Target, a sequence from an archaeal histidine kinase: MASRDEIADLLRLDDERFRARFPSVLDADEYDAGRATRLADGEPAPDDDFGDFDDLDNDRGGIGGRERALIRRIRVLDGSPLGITLTGPAYADNPLVYADRTFRELTGYALDELRGHNLRLLQGEATESEPVATLAAALSAWNRATVTLTNYRADGTTFRNRVSIVPVTDDGGTVVNWIGLQRAVE

Starting binder, a 90-residue minibinder: GEDPEAIEDAFLASLPDTVDNLDQLKHHYEQNKYIWEGAADRLEEARARGEASEDSADAILLRYLPQPPEIPEGEDPEEFFRRLLERRRR

A model of the two together, with the target as the first chain:
């Protein structure tokens, strides 16, 4: 199985480099072959749980081409055991833009319940303070971080979430988005 | 309410090494200010409810992140950030 760093690095490539590299990085069970084929052929984004991507553009305030390209690449990985999220812009409290199917199943939240919110919404009384502070410090430092913390599902049950956050830069090197990689542990 | 220069020095020491131009500094400042002020506001609200803890994530965060410097009254924000960038390079 590809490492979290390998997956994050892959997602941050442009579409052309992503298409060239994902077959050598990912095992066959870590990606959706249909979406990968459509991306490799230059086809539009897949049309499953997120709905038609063009329809979302018509309603969007702020989903740009970079974010749409990231979402297309994330959806290629929608068959993997990692839950993948995209958040941003960082300066606006890093609101969720997209969460893949694995993340939605893991947490029990629908996409429309997540969009526009900071993912601290998964935190609660049992959530440990030190890993939360570690994530916030990494956001401020523009550094990757991986922590394990107690999160709450939509139904109020808890799970141990191993979370990696990875910054995404614009062409000028400014961090504007974050990729999240999540998996239940224990 | 500490020495403004000391606040600026602590903030500049905390900047990622990759922050190297004016636009990056402005964006980092805005993000850091949001993180710091958010933690401070939440901690103050918890104190008002009698629920504050020194072990909370917000309390821990405020011990480790430097306070963002305020733009001095009357200073052009563009000049403020340009001065910070030059000061960091020293």
């Amino acid at each position: 199985m590809a490492s979290r760093d390998e997956i994050a690095d892959l997602l941050r490539l442009d579409d052309e480099r992503f298409r060239a590299r994902f077959p050598s990085v990912l095992d066959a069970d870590e990606y959706d072959a249909g979406r990968a084929t459509r991306l490799a052929d230059g086809e539009p984004a897949p049309d499953d749980d997120f709905g038609d991507f063009d329809d979302l553009d018509n309603d969007r305030g702020g989903i740009g081409g970079r974010e749409r390209a990231l979402i297309r690449r994330i959806r290629v990985l929608d068959g993997s055991p990692l839950g993948i999220t995209l958040t941003g812009p960082a300066y606006a409290d890093n609101p969720l833009v997209y969460a893949d199917r694995t993340f939605r199943e893991l947490t029990g939240y629908a996409l429309d319940e997540l969009r526009g919110h900071n993912l601290r919404l998964l935190q609660g009384e049992a959530t440990e303070s030190e890993p939360v502070a570690t994530l916030a410090a990494a956001l401020s430092a523009w550094n990757r971080a991986t922590v394990t913390l107690t999160n709450y599902r939509a139904d109020g049950t808890t799970f141990r979430n191993r979370v990696s956050i990875v910054p995404v830069t614009d062409d000028g090197g400014t961090v504007v988005n974050w990729i999240g990689l999540q998996r239940a542990v224990e | 309410g500490e020495d403004p220069e000391a606040i600026e020095d602590a903030f500049l020491a905390s900047l990622p090494d990759t922050v190297d131009n004016l636009d990056q500094l402005k964006h980092h400042y805005e993000q850091n200010k949001y993180i710091w002020e958010g933690a401070a506001d939440r901690l103050e609200e918890a104190r008002a409810r009698g629920e504050a803890s020194e072990d909370s994530a917000d309390a821990i965060l405020l011990r480790y992140l430097p306070q963002p410097p305020e733009i001095p009254e009357g200073e052009d924000p563009e000049e403020f950030f340009r001065r910070l960038l030059e000061r960091r390079r020293r």

The site comprised a helical stretch of the target from S129 to A141, the adjoining W142, and two further segments, P89 to D93 and G172 to V176. The binder met it mainly through helices 2 and 3. All structures and effects on binding described here were computed, not measured.

Each step was made on, and compared with, the best design so far, called the template. Edited positions always belong to the binder.

## Step 1: positions 27 and 31

The edits were H to D at position 27 and Q to A at position 31, both in helix 2. H27 had rested against target Y91 and T174, while Q31 had hydrogen-bonded to target W142 and the L139 backbone. The pair was predicted to weaken binding greatly. No reliable complex emerged, so new contacts could not be read; a carboxylate may have been a poor substitute for a packed ring.

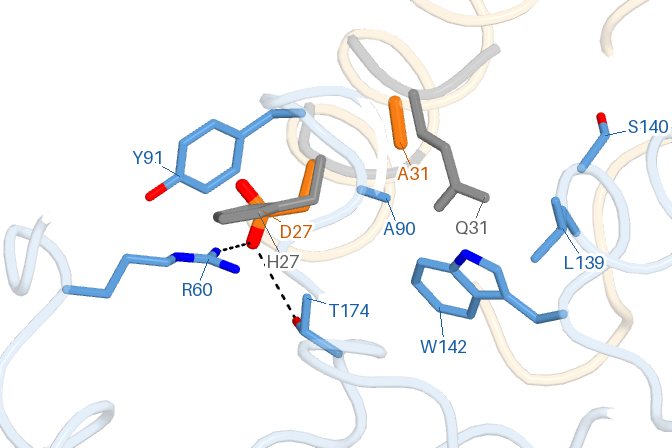
Edits at binder positions 27 and 31 near target Y91, L139, W142 and T174, with old side chains gray, new ones orange and target residues blue. Only one of the repeated predictions is pictured each time, with dashes for its possible hydrogen bonds; only those that persist from model to model count as bonds in the text.

## Step 2: positions 35 and 65

I to F at position 35 came with L to Y at position 65. Both old residues had touched target S140, and I35 also L139. This variant scored far below the template. The model could not place it with confidence, perhaps because aromatic rings needed more room than the aliphatic side chains.

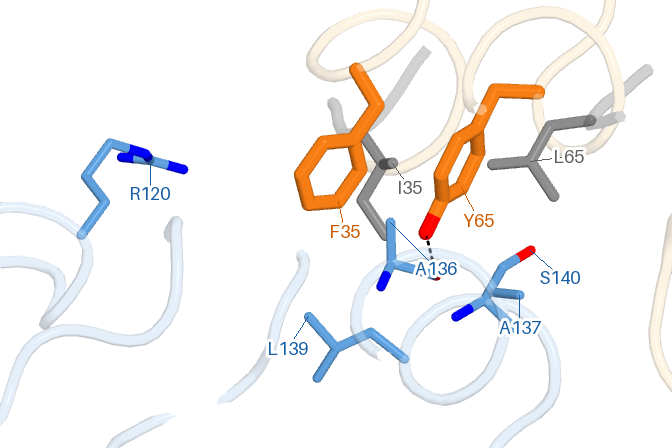
The edits to binder F35 and Y65, beside target L139 and S140.

## Step 3: positions 9 and 24

This step made D to E at position 9 and Q to N at position 24. D9, in helix 1, had no consistent target contact; Q24, in helix 2, had hydrogen-bonded to the backbone of target G172. The result was predicted to bind better and became the template.

N24 kept that bond and added one to target T174, and binder L61 gained contact with target A137. Since E9 stayed off the interface, the shorter amide was the likelier cause, though it was not tested alone.

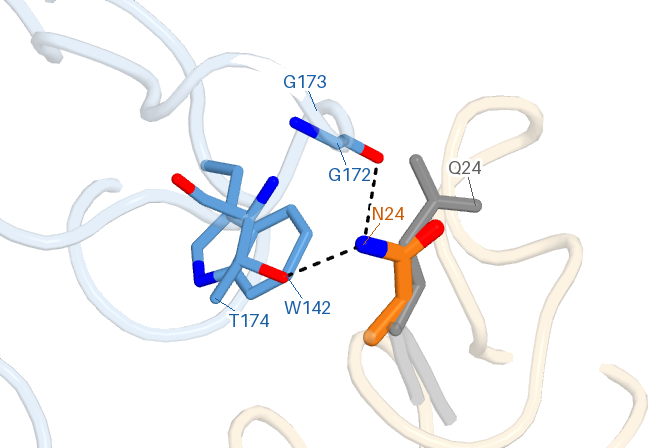
Q to N at position 24, with target W142, G172 and T174.

## Step 4: positions 19 and 21

One loop received V to L at position 19 and N to M at position 21. V19 had leaned on target W142, and N21 had hydrogen-bonded to the target's G172 backbone. By the model, the variant was much less likely to bind. L19 still reached W142, but M21 only grazed G172. Methionine cannot reproduce an amide's hydrogen bonding, which may have contributed.

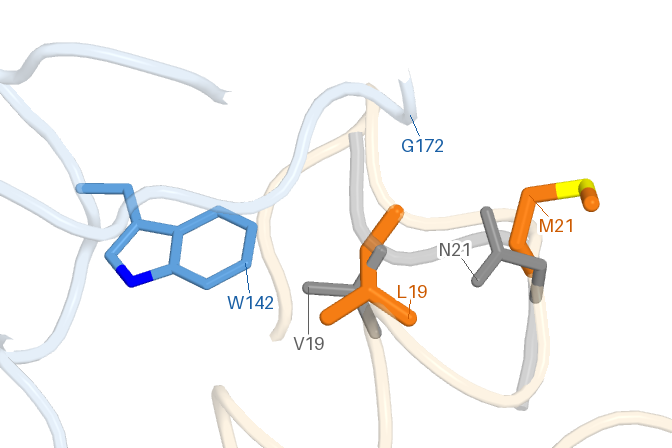
The edits to binder L19 and M21, near target W142 and G172.

## Step 5: positions 23 and 35

Next came D to V at position 23 and I to W at position 35. D23 had only brushed target T174, whereas I35 had sat against target L139 and S140. The combination was predicted to be strongly deleterious.

V23 stayed marginal. W35 touched L139 and hydrogen-bonded to target D93, but binder Q31 and N32 lost their bonds to target W142 and S140, respectively. The bulky indole probably made its new bond at the expense of the fit of helix 2.

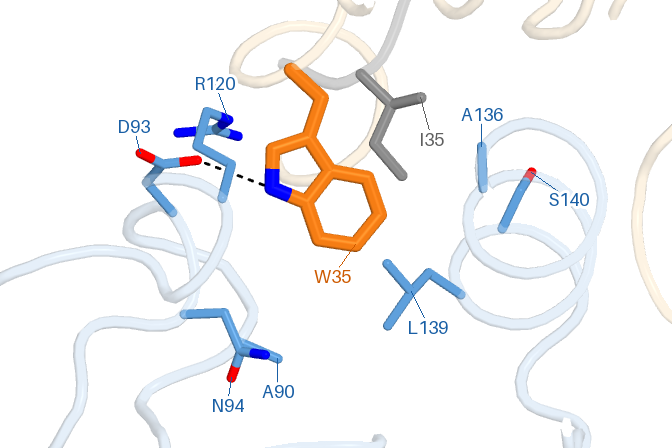
I to W at position 35, among target D93, L139 and S140.

## Step 6: positions 56 and 60

S to D at position 56 accompanied I to E at position 60. S56 had skimmed target S129, and I60, in helix 3, had covered target S129, E130 and A133. The edits were predicted to be neutral and were not kept. Neither acid held a steady contact, and the backbone hydrogen bonds from binder D55 and A57 to target S129 disappeared. This suggested that those contacts contributed little.

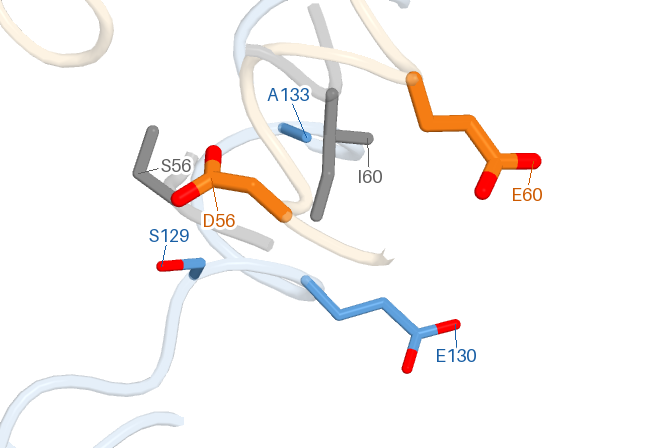
The edits to binder D56 and E60, with target S129, E130 and A133.

## Step 7: positions 23 and 32

The edits were D to N at position 23, at the fringe of target T174, and N to T at position 32, where N32 had packed against and hydrogen-bonded to target S140. The variant scored about level with the template, which stayed. N23 gained a hydrogen bond to T174, and T32 kept one to S140 without the packing. Small gains and losses may have cancelled.

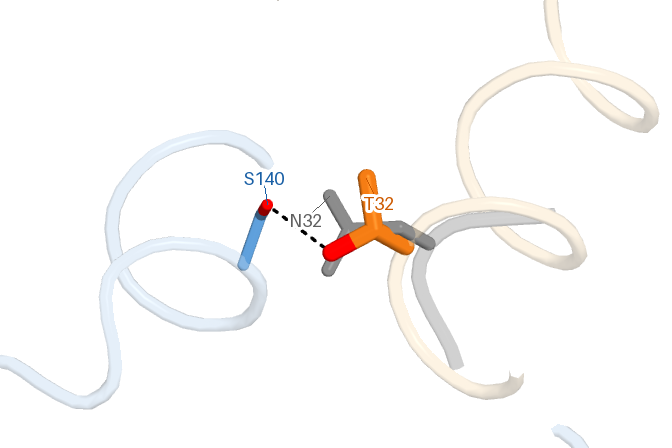
N to T at position 32, beside target S140.

## Step 8: positions 31 and 34

Q to S at position 31 was paired with Y to F at position 34. Q31 had touched target A90 and Y91 besides bonding to L139 and W142; Y34 had lain along target Y91, A92 and D93. Together the edits were predicted to strengthen binding, and both were carried forward.

S31 touched only A90, and F34 retained Y91 and D93. Having thinned, the contacts did not explain the gain, and neither edit could be credited alone.

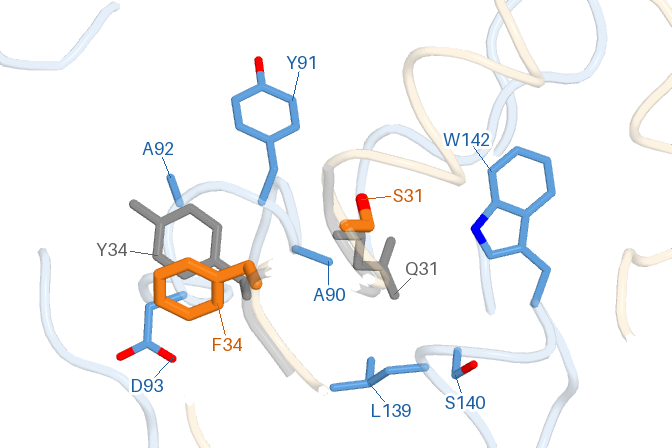
The edits to binder S31 and F34, near target A90, Y91, D93 and W142.

## Step 9: positions 27 and 35

This step combined H to V at position 27 with I to T at position 35. H27 had contacted target Y91 and T174 and hydrogen-bonded to the V175 backbone; I35 had met target L139 and S140. The variant was predicted to bind far worse.

V27 kept the packing without the bond, and T35 made no lasting contact. Binder N24 and N32 also lost bonds to the target backbone, and binder P16 left target W142, so the interface seemed to have loosened broadly.

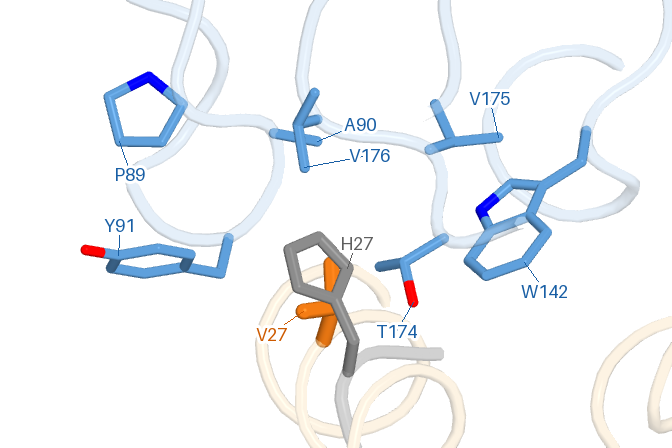
H to V at position 27, with target Y91, T174 and V175.

## Step 10: positions 24 and 28

Helix 2 received N to H at position 24 and H to F at position 28. Both old residues had touched target W142, with N24 bonded to the target backbone at G172 and H28 at S140. The pair scored far below the template.

H24 kept its bond and touched target G173 and T174. F28 spread over target S140, A141 and W142 without a hydrogen bond, and binder F34 lost target Y91. Extra packing apparently could not replace the polar contact of H28.

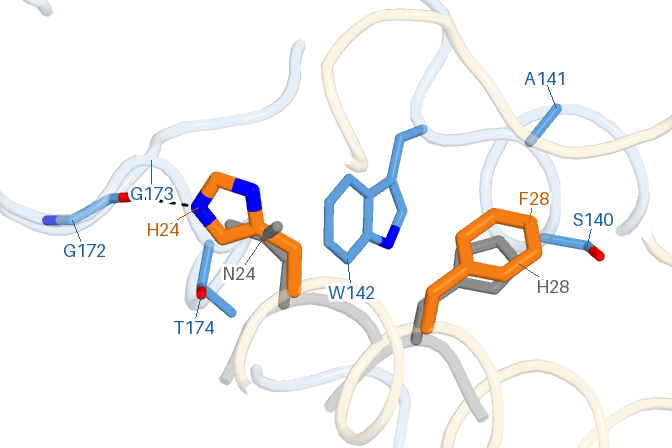
The edits to binder H24 and F28, near target S140, W142 and G172.

## Step 11: positions 31 and 34

S to P at position 31 came with F to L at position 34. S31 had touched target A90, and F34 target Y91 and D93. These edits were predicted to weaken binding sharply. P31 reached A90 and Y91, but L34 hardly met its partners, and binder I35 came away from target L139 and S140. Proline lacks the backbone NH that a helix relies on and may have distorted helix 2.

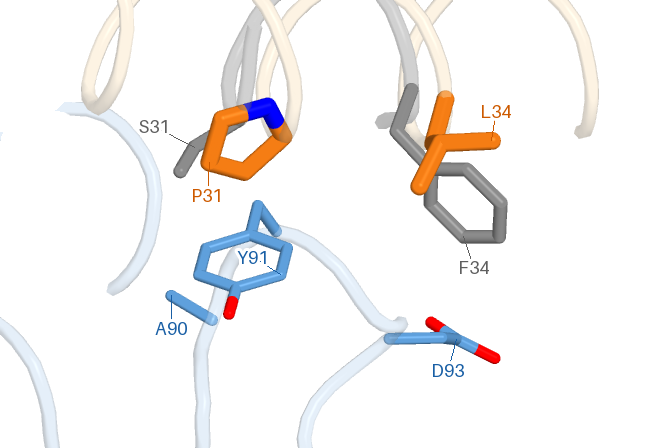
The edits to binder P31 and L34, with target A90, Y91 and D93.

## Step 12: positions 35 and 57

The edits were I to V at position 35 and A to I at position 57. I35 had rested on target L139 and S140; A57, in helix 3, had nestled against target S129 and V132, with a backbone bond to S129. The model made this variant much less likely to bind.

V35 lost steady contact, I57 kept only V132, and binder N32 lost its packing and backbone bond with target S140. Valine may have been too short, or isoleucine too bulky. Losing the S129 bond seemed an insufficient explanation, given step 6.

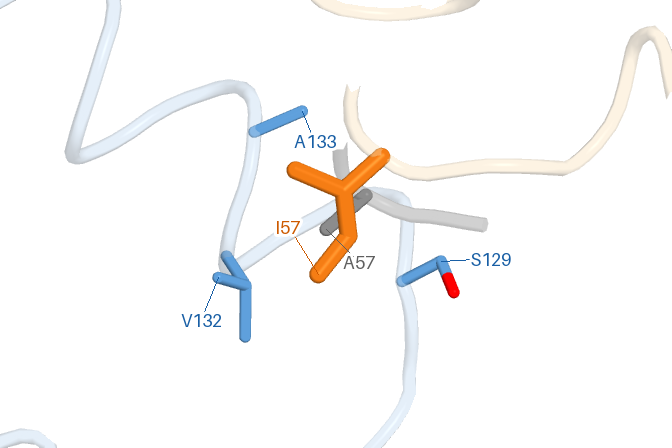
A to I at position 57, beside target S129, V132 and A133.

## Step 13: positions 30 and 56

E to P at position 30 and S to A at position 56 replaced residues that had only grazed target Y91 and S129, respectively. The change was predicted to be highly deleterious. No dependable binding arrangement was found. As in step 11, a proline within helix 2 was the likelier culprit.

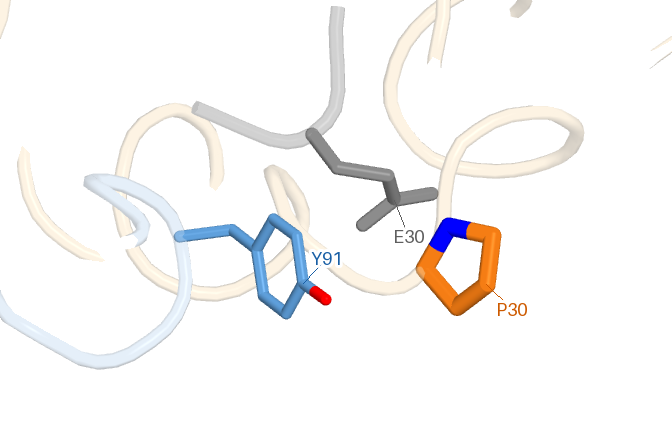
E to P at position 30 near target Y91, with the variant laid onto the template's pose.

## Step 14: positions 27 and 31

H to Y at position 27 was joined by S to A at position 31. H27 had bonded to the target's V175 backbone while touching Y91 and T174, and S31 had met target A90. The result was predicted to bind much worse.

Y27 kept the packing and added target V176 but lost the bond; A31 still touched A90. Binder N32 again lost contacts with target S140. Histidine's compact, hydrogen-bonding ring probably suited this spot better, although losing the serine hydroxyl could also have mattered.

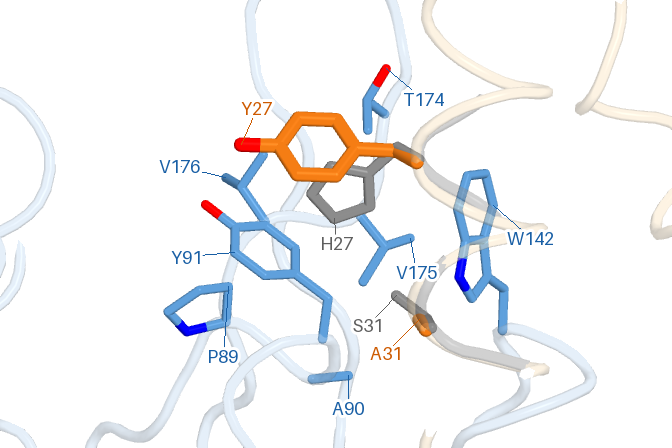
The edits to binder Y27 and A31, among target A90, Y91, V175 and V176.

## Step 15: positions 30 and 34

This step made E to L at position 30 and F to N at position 34. E30 had brushed target Y91, and F34 had lain against target Y91 and D93. The pair was predicted to be beneficial and entered the template.

The new residues had the same partners, so the contacts offered no explanation. Possibly a small amide suited the acidic D93, or leucine helped by removing a negative charge while supporting the helix.

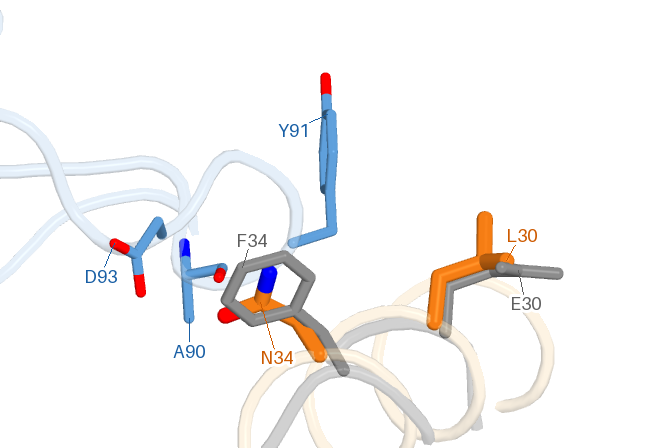
The edits to binder L30 and N34, near target Y91 and D93.

## Step 16: positions 57 and 65

A to V at position 57 accompanied L to P at position 65. A57 had engaged target S129 and V132, and L65, in a loop, target S140. The variant scored far below the template. V57 kept only V132, and P65 scarcely reached S140. Binder N34 also lost target Y91 and D93, and binder I60 lost target E130, suggesting that added bulk or a stiffened loop had shifted the binder.

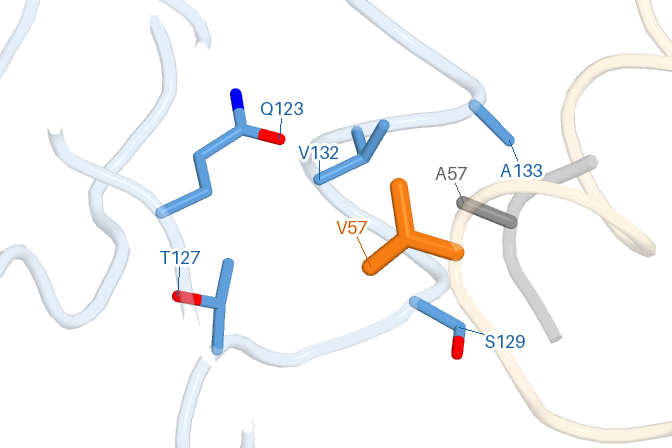
A to V at position 57, with target S129 and V132.

## Step 17: positions 34 and 56

The edits were N to Y at position 34 and S to N at position 56. N34 had touched target Y91 and D93, and S56 had skimmed target S129. They were predicted to weaken binding substantially.

Y34 added target A92 and N56 remained marginal, while binder N32 and I60 lost packing on target S140 and E130, respectively. Tyrosine may have fitted poorly, consistent with its removal in step 8.

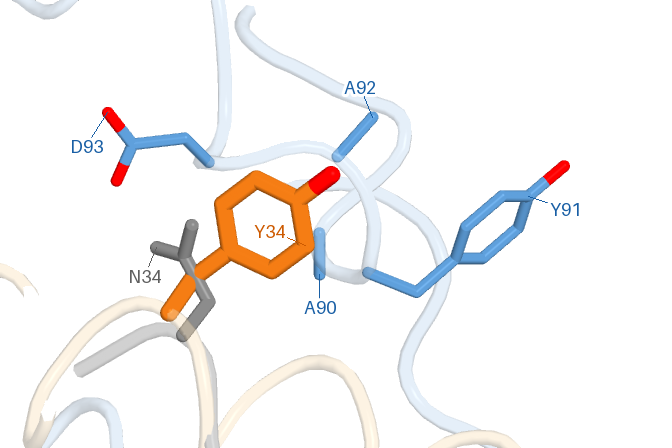
N to Y at position 34, beside target Y91, A92 and D93.

## The best design and what the target favored

The best design came from step 15 and was predicted to bind far better than the start, with a confidently modelled interface. It carried D to E at position 9, Q to N at position 24, E to L at position 30, Q to S at position 31 and Y to N at position 34.

Final binder: GEDPEAIEEAFLASLPDTVDNLDNLKHHYLSNKNIWEGAADRLEEARARGEASEDSADAILLRYLPQPPEIPEGEDPEEFFRRLLERRRR

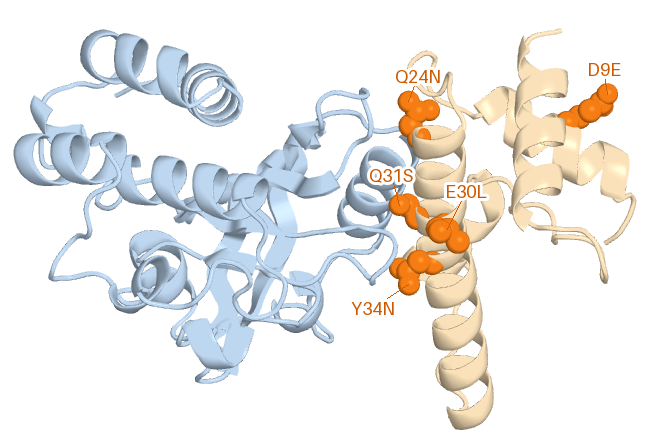
The final complex, with the target pale blue, the binder pale orange and side chains that differ from the start as orange spheres.

Because edits always came in pairs, preferences at single positions remained inferences. The predictions favored an unbroken helix 2 with polar side chains reaching the target backbone: binder N24 to G172, H27 to V175 and H28 to S140. They also favored a small serine at position 31 against target A90, a hydrogen-bonding asparagine or threonine at 32 facing target S140, and asparagine at 34 beside target Y91 and D93. In the preceding loop, the best design retained P16 and V19 on target W142, along with N21.

For packing, the predictions favored isoleucine at binder position 35 on target L139 and S140, alanine at 57 against target S129 and V132, and leucine at 65 on target S140. Position 60 appeared more forgiving. They disfavored variants with proline in helix 2, either interface histidine replaced, a larger or smaller residue at 35, or a branched one at 57, and new contacts were generally not rewarded when they came at the cost of existing ones along helix 2.